The most distinctive residue at this site on bacterial serine acetyltransferase is a glycine in one of its helices. With no side chain in the way, its backbone is open to a close approach from a partner, here a minibinder of 68 residues.

Target sequence: MPLEDGMMAKDRSQRLRRLTAAVVENYRILGGINRLGEKDLPSQQAVVTILEKLQALLFPGYHGEPVPRDADLDLLVGSRLDNLQRQLARTMERTLAFCRSQGHACRHLEPRKEGGPPADLRETSRRLSLEYLECLPRVRSLVDTDVQAAFEGDPAATNTEEIILCYPGVQATTVHRLAHPLYRMGIPLLPRIMSEWAVHDGVTIYANATILGGETVIGKGAVVGGGTWITSSVAPGQKVTSVTPGGDGGGA

Starting binder: PDHLSKPEFRAAFREYLRLLFQTLDDNPDMTVKDANAAVARQMGLSPKISADLFGSFLGGRFPGDDDN

Computed backbone of the complex, before any changes:
């Protein structure tokens, strides 16, 4: 099949070259959604990784990294906090640099003293990351009450391990509580990314439970927003959104 | 009423989630138990419907789904 394979390979190659040229030209004409050559936007994946490490600190032994029975907890927690502080500070610095480059208002960009030099973003981010991490014992106390409320309020609950591992409402509430201090501190982007990620996970769980309960048809490629209750068929590619549960309530 | 049809429960659950997270947003130190109680009052829910919505939120299980 050498001649026919060669013609198929040539066709694919020509179509990809034309498509490449069209996409590159599209970048040149419609640059408003480009971010070429910029290093100062935190990736969604970096924020998700930070969130996973925060959850591992809240629920030792449940998420990813095991905690040995004879572990030195001061060493373990100290190592996890040190690593997390560095990642959080880097992500905050990139976020603040992005906001400065865009001219966005953010109080952390203002001089510390009237008429003084612009904020040192590295030092500011170091300070803010530590200030955030100092909220963790309080967040953990609240999360403990949420786990207890789920155990007491759900007759199907048999143990707290199942709640921590499997309960989407507890999971969504936990992420909400982790994002809220960042929002209160006026940290741009990060709390929104955390909250939207948690809502997206929750949408899949709640939407599946709601969708399967009827004659509703979900079209290929449809997007279902968090807290959405589907009462009619969804066309392929259609977005269905309502109120975002677990989000920051929408930026005002 | 102590009973909602399946479509009524679904509609109530959507509003419940919106109000629940709005309440937690507005009251960052509130327990989820207290937030549930506040939303139940705001929506005028009977104790049974409040418990059913809270359970569905917490566990992801819905009344009548275990028939499948």
């Amino acid at each position: 099949m050498p001649l026919e394979d060669g013609m198929m390979a040539k066709d694919r190659s020509q179509r990809l070259r034309r498509l490449t040229a069209a996409v590159v030209e599209n970048y040149r004409i419609l640059g408003g959604i480009n971010r070429l050559g910029e290093k100062d936007l935190p990736s969604q994946q970096a924020v998700v990784t930070i969130l996973e490490k925060l959850q591992a600190l809240l629920f030792p032994g449940y998420h990813g990294e095991p905690v040995p029975r004879d572990a030195d907890l001061d060493l373990l927690v100290g190592s996890r906090l040190d690593n997390l502080q560095r990642q959080l500070a880097r992500t905050m610095e990139r976020t603040l640099a992005f906001c400065r480059s865009q001219g966005h208002a953010c109080r952390h960009l203002e001089p510390r003293k009237e008429g003084g030099p612009p904020a040192d973003l590295r030092e500011t981010s170091r300070r803010l990351s530590l200030e955030y991490l100092e909220c963790l014992p309080r967040v953990r106390s609240l999360v403990d009450t949420d786990v207890q409320a789920a155990f007491e309020g759900d007759p199907a609950a048999t143990n707290t391990e199942e709640i921590i591992l499997c309960y989407p409402g507890v999971q969504a509430t936990t992420v909400h509580r982790l994002a809220h201090p960042l929002y209160r501190m006026g940290i741009p982007l990060l709390p929104r990314i955390m909250s939207e990620w948690a809502v997206h996970d929750g949408v899949t769980i709640y939407a599946n439970a709601t969708i399967l309960g009827g004659e509703t048809v979900i079209g290929k490629g449809a997007v279902v927003g968090g807290g959405t209750w589907i009462t009619s068929s969804v066309a392929p590619g259609q977005k269905v959104t309502s109120v975002t549960p677990g989000g920051d309530g929408g930026g005002a | 009423p102590d009973h909602l049809s399946k479509p009524e429960f679904r509609a109530a659950f959507r509003e419940y989630l919106r109000l629940l997270f709005q309440t937690l947003d507005d009251n960052p130190d509130m327990t989820v138990k207290d937030a549930n109680a506040a939303v139940a009052r705001q929506m005028g829910l009977s104790p049974k419907i409040s418990a059913d919505l809270f359970g569905s939120f917490l566990g992801g299980r819905f009344p009548g789904d275990d028939d499948n």

All structures and binding outcomes here are computed rather than measured. Residues numbered up to 68 belong to the binder, and higher numbers to the target.

The glycine is G169, and at the start F57 and L58 of binder helix 3 both form backbone-to-backbone hydrogen bonds with it. Helix 1 lays F13 against target Y206, and F21 and L24 against H176. The following loop and the start of helix 2 reach R138, T145, D146, R177 and H180. Each variant is made from, and compared with, the best design so far, called the parent.

## F9W

Within the binder, the F9W replacement leaves predicted affinity for the target about the same. Neither phenylalanine nor tryptophan holds a steady target contact from this helix 1 position, so although the pose shifts, the larger ring seems to add nothing. The parent keeps F9.

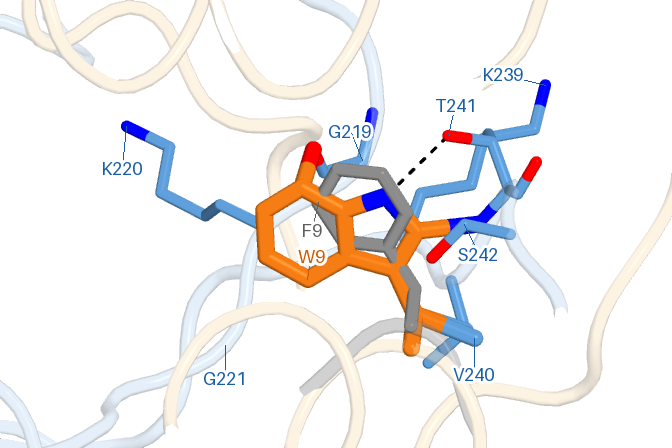
F9W, with the old binder laid onto the new pose, showing the old side chain in gray, the new one in orange and target residues, including K220 and V240, in blue. These views use one predicted model apiece and draw its polar contacts as dashes; a bond that most other predictions lack is treated as absent in the text.

## P28Q and K33F

The variant carrying P28Q and K33F is predicted to bind less strongly than the parent. Loop residue P28 rests on H180 and makes a backbone hydrogen bond to R177, while K33 in helix 2 only grazes A149 and E152. The variant has no reliable pose. Losing proline's rigidity or the positive charge near E152 could matter, but the effects cannot be separated. Neither replacement is kept.

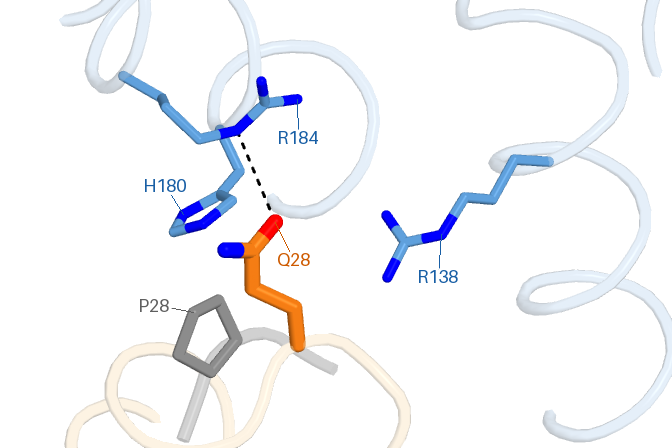
P28Q beside target R138, H180 and R184.

## F13L and F57V

The model suggests that F13L with F57V leaves affinity lower than before. In the parent, F13 lies against Y206, and F57 covers G169 while making backbone hydrogen bonds to G169 and Y206. Smaller aliphatic side chains may cover this surface poorly, though the variant cannot be placed with confidence. Both phenylalanines stay.

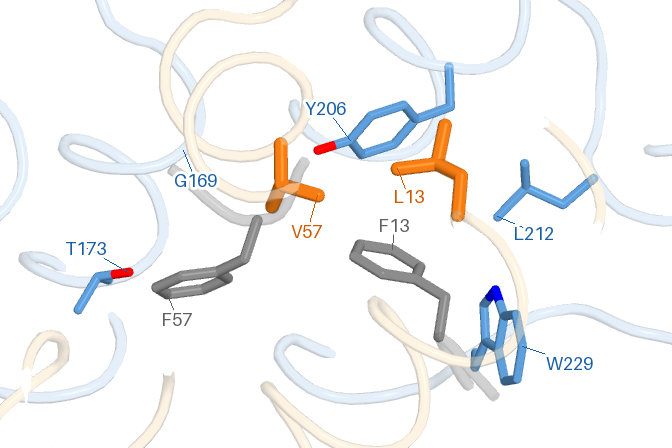
F57V and F13L near target G169, T173 and Y206.

## G55R

The G55R replacement increases the binder's predicted affinity. Glycine at this helix 3 position has no lasting target contact, whereas arginine, in a shifted pose, lies against G153 and D154. Its long side chain probably supplies new contact surface, and its positive charge suits the neighboring aspartate. This variant becomes the parent.

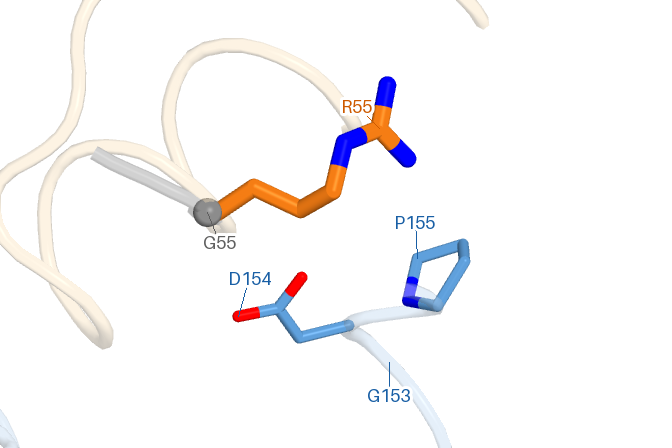
G55R with target G153, D154 and P155.

## F57T and F62L

With F57T and F62L, the variant is expected to bind far less strongly than the parent. F57 sits over G169, and F62, in the loop after helix 3, leans on A209. No trustworthy pose emerges without them. Threonine is small and a poor helix former, so it may disturb the backbone bonds at position 57, but F62L could also contribute. Both are dropped.

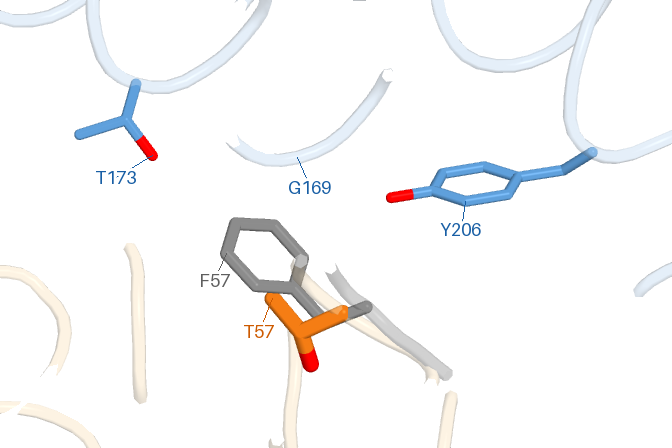
F57T, laid onto the earlier design's pose, near target G169, T173 and Y206.

## G60L

Modelling suggests that G60L lowers affinity. G60, just past helix 3, only brushes P168, and the leucine variant finds no dependable pose. The loop may need glycine's backbone freedom, or there may be too little room for a side chain. The parent is unchanged.

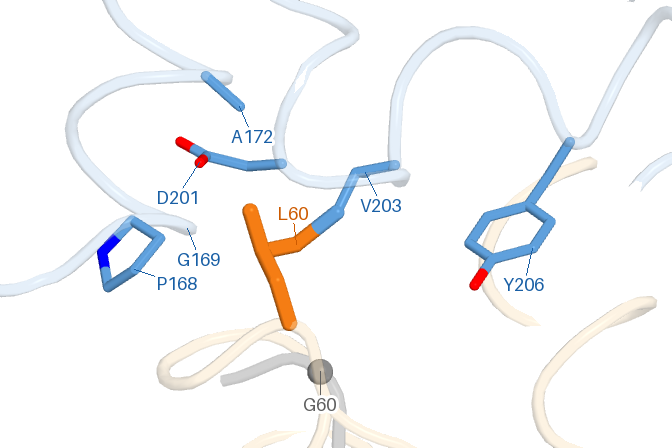
G60L near target P168, G169 and Y206.

## F21S

In helix 1, the F21S replacement decreases predicted affinity. The phenylalanine ring fits against A172 and H176, while serine holds no steady contact and the pose moves. A short polar side chain apparently cannot span the gap to the target helix, and F21 is retained.

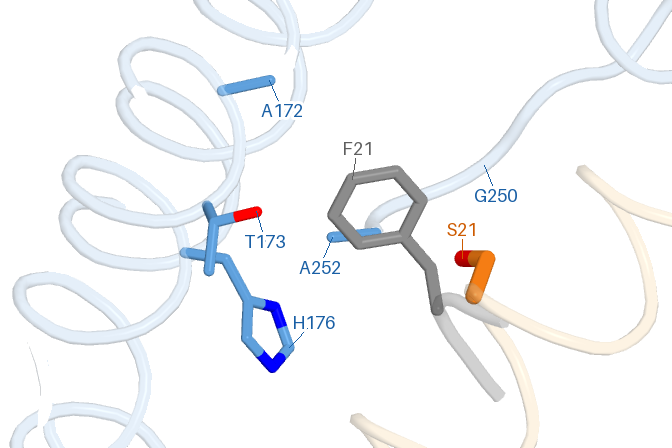
F21S opposite target A172, T173 and H176.

## F21Y and G59F

The variant combining F21Y and G59F is predicted to bind far more weakly than the parent. One replacement adds a hydroxyl to the ring that meets A172 and H176. The other puts a bulky ring in helix 3, where glycine just skims Y167 and P168. Either could crowd the interface, but with no reliable pose the cause remains open. Neither goes forward.

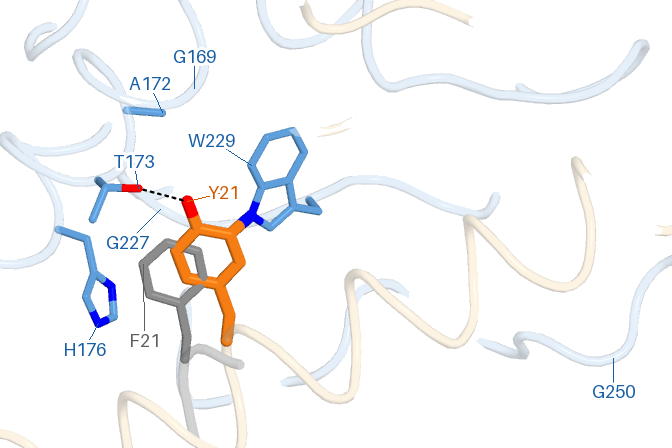
F21Y among target G169, A172, T173 and H176.

## D25N

The model suggests that D25N leaves affinity about where it was. Aspartate in helix 1 hydrogen-bonds to H176, whereas asparagine bonds to H180, partly through backbone. One polar arrangement seems to replace another of similar worth, so the negative charge looks dispensable. The parent keeps D25.

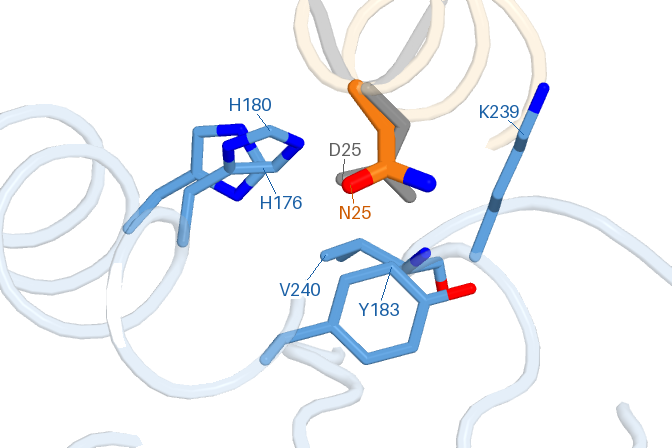
D25N, with the old binder laid onto the new pose, near target H176, H180 and Y183.

## V32L

At the start of helix 2, the V32L replacement increases computed affinity. Valine in the parent rests against D146, and leucine keeps that contact while adding a backbone hydrogen bond to it. As the pose shifts, P28 gains a backbone hydrogen bond to R177 and F54 settles onto A149 and G153, although F62 leaves A209. Leucine's longer reach and better fit to helical geometry may help seat the whole binder. L32 is carried forward.

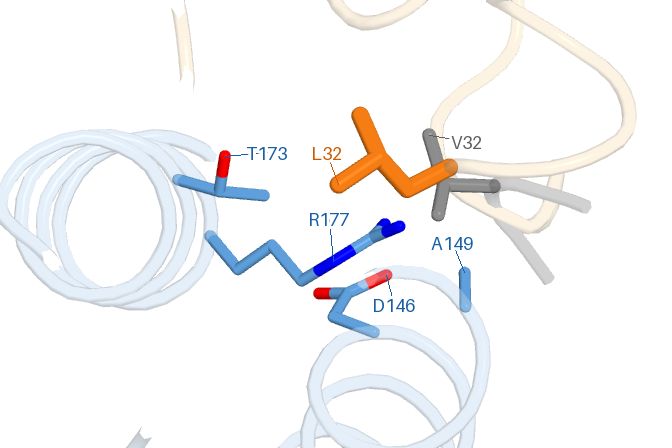
V32L with target D146, A149 and R177.

## L58F

The L58F variant is modelled as binding far less strongly than the parent. Leucine fits against A150 and Y167. Phenylalanine keeps these contacts and the backbone bond to G169, and also presses on A149, G169 and V170, but the pose shifts and P28 loses its bond to R177. The ring may be too large for this hollow and lever the binder out of place. Touching more residues need not mean a better fit, and L58 stays.

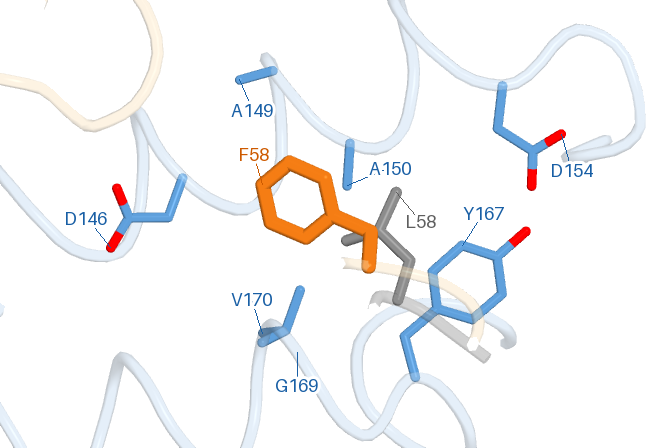
L58F among target A149, A150, Y167, G169 and V170.

## G59T

According to the model, G59T leaves affinity higher than before. Glycine makes only a glancing contact with P168, while threonine lies against Y167. In the adjusted pose, L58 also reaches G153 and F62 returns to A209. A modest side chain seems to fill available space, which the phenylalanine tried alongside F21Y may have overfilled. This variant is the new parent.

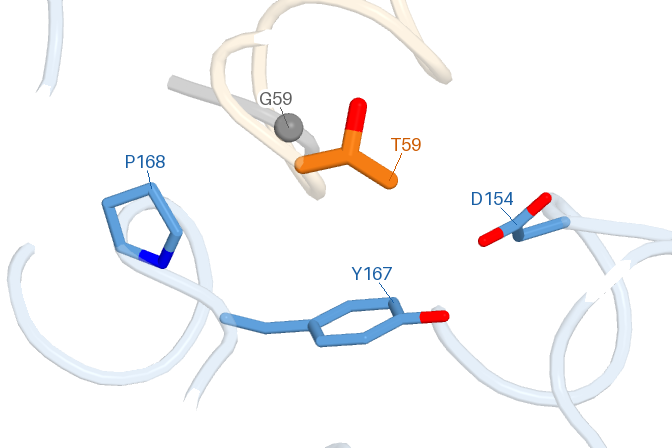
G59T beside target D154, Y167 and P168.

## L17V and D25H

Together, the L17V and D25H replacements in helix 1 increase predicted affinity. In this parent D25 hydrogen-bonds to H180. Histidine makes a backbone hydrogen bond there and also rests against the rings of H180 and Y183. Valine gives up the contact that L17 has with L212, and F62 leaves A209 as the pose moves. The added ring packing is a plausible source of the gain, but neither replacement is tested alone. Both are carried forward.

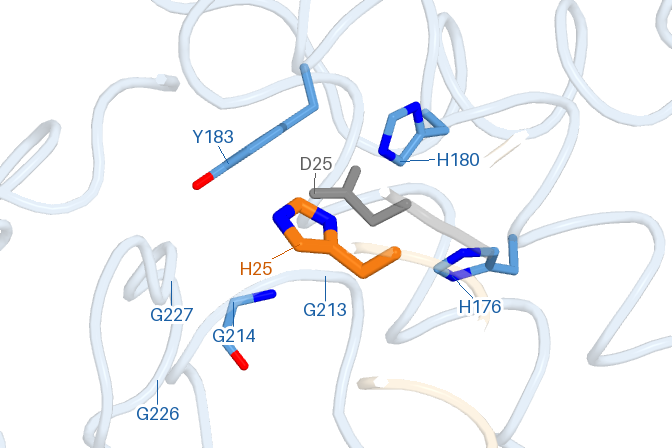
D25H with target H176, H180 and Y183.

## V17L and L24W

The variant with V17L and L24W is predicted to bind far less strongly than the parent. Position 17 has no steady target contact with either side chain. L24 touches H176, and tryptophan extends to T173 as well, but in the shifted pose F21 loses A172 and H25 loses both its bond and its packing with H180. The bulky indole may displace its helix 1 neighbors, though its effect is not isolated. Neither replacement is kept.

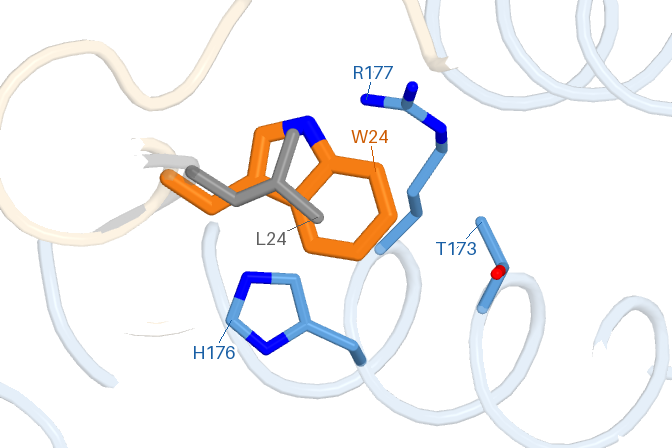
L24W, with the old binder laid onto the new pose, near target T173, H176 and R177.

## F57L and L58A

The model suggests that F57L with L58A lowers affinity. Leucine at 57 only grazes G169 and I205, without the parent's backbone bonds to G169 and Y206. Alanine at 58 keeps its bond to G169 but no longer reaches A150, G153 or Y167. The pose shifts, with F54 gaining A150 and F13 losing Y206. Shrinking both side chains probably leaves this patch underfilled, and the parent stands.

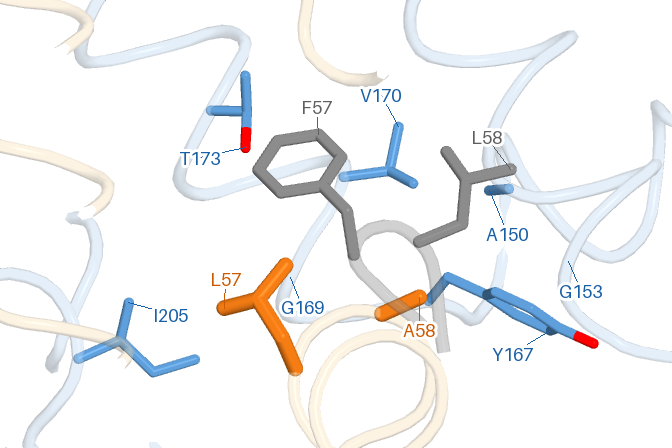
L58A and F57L near target A150, Y167, G169 and I205.

## F13H and Q42R

The F13H and Q42R replacements do not appreciably alter predicted affinity. The pose shifts and histidine lacks the contact of F13 with Y206, while position 42 in helix 2 holds no steady contact either way. This hints that F13 contributes little, unless Q42R somehow compensates. The parent is retained.

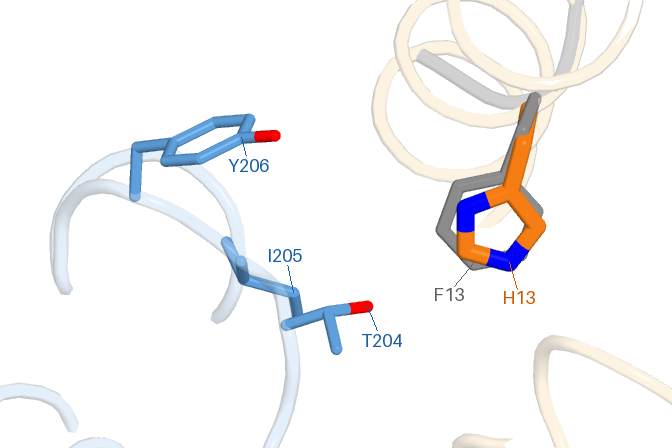
F13H near target T204, I205 and Y206.

## R18L

The R18L variant is expected to bind about as strongly as the parent. The pose moves, but neither residue engages the target steadily from this helix 1 position, which probably explains why removing the charge matters so little. R18 stays.

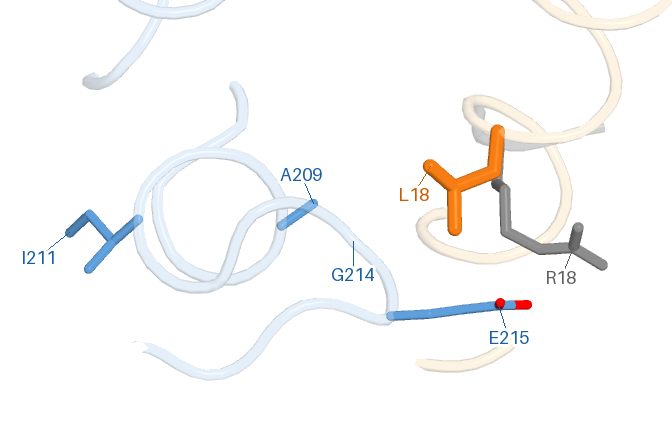
R18L with target A209, I211 and E215.

## F54L

The model suggests that F54L leaves affinity lower than before. In helix 3, F54 lies across A149 and G153, whereas leucine holds neither. The binder shifts and T59 gains D154, but the backbone bonds from P28 to R177 and L32 to D146 are lost, as is the contact of L58 with Y167. A broad ring over these small target residues seems to steady the wider interface, and F54 is kept.

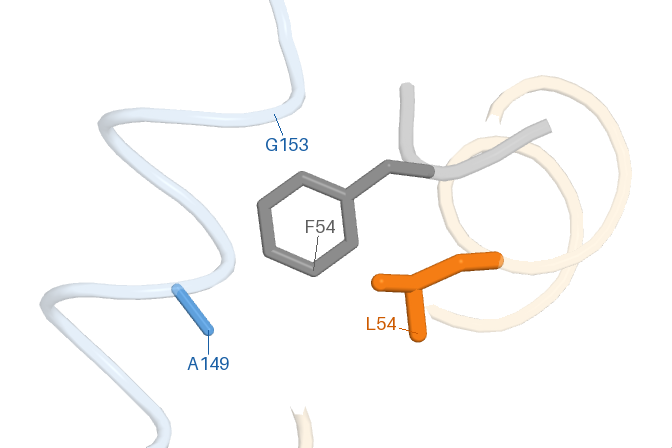
F54L opposite target A149 and G153.

## What the target wants

The best design overall is the L17V and D25H variant, which also carries G55R, V32L and G59T. It is predicted to bind far better than the start, with a confidently modelled interface.

Final binder: PDHLSKPEFRAAFREYVRLLFQTLHDNPDMTLKDANAAVARQMGLSPKISADLFRSFLTGRFPGDDDN

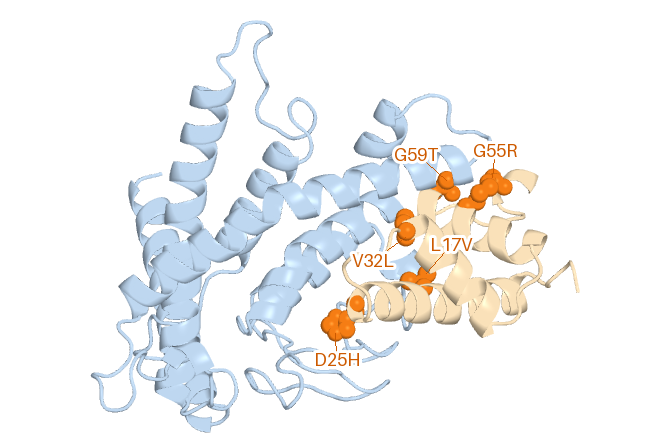
The whole final complex, with the target pale blue, the binder pale orange and side chains that differ from the start as orange spheres.

The predictions favor a closely fitted helix 3 around target G169, with F57 and L58 supplying backbone hydrogen bonds. Position 58 is best served by leucine, position 54 by an aromatic ring over A149 and G153, and position 59 by a small side chain such as threonine against Y167. Phenylalanine also appears preferred at 57, although it is only ever replaced alongside another residue. Positive charge suits the acidic edge of the site, where the final model has salt bridges from R55 to D154 and from K33 to E152.

Elsewhere, the predictions favor leucine at 32 against D146, with the preceding loop keeping its backbone bonds to R177 and the salt bridge from D29 to R138. On helix 1 they favor F21 and L24 against H176 and, with V17 present, histidine at 25 against H180 and Y183. Positions 9, 13, 18 and 42 appear more tolerant.

They argue against shrinking the rings at 21 and 54, putting leucine in place of G60, or enlarging 58, and paired replacements raise the same caution about large rings at 24 and 59. An added contact appears most useful when it leaves the binder's backbone hydrogen bonds to the target in place.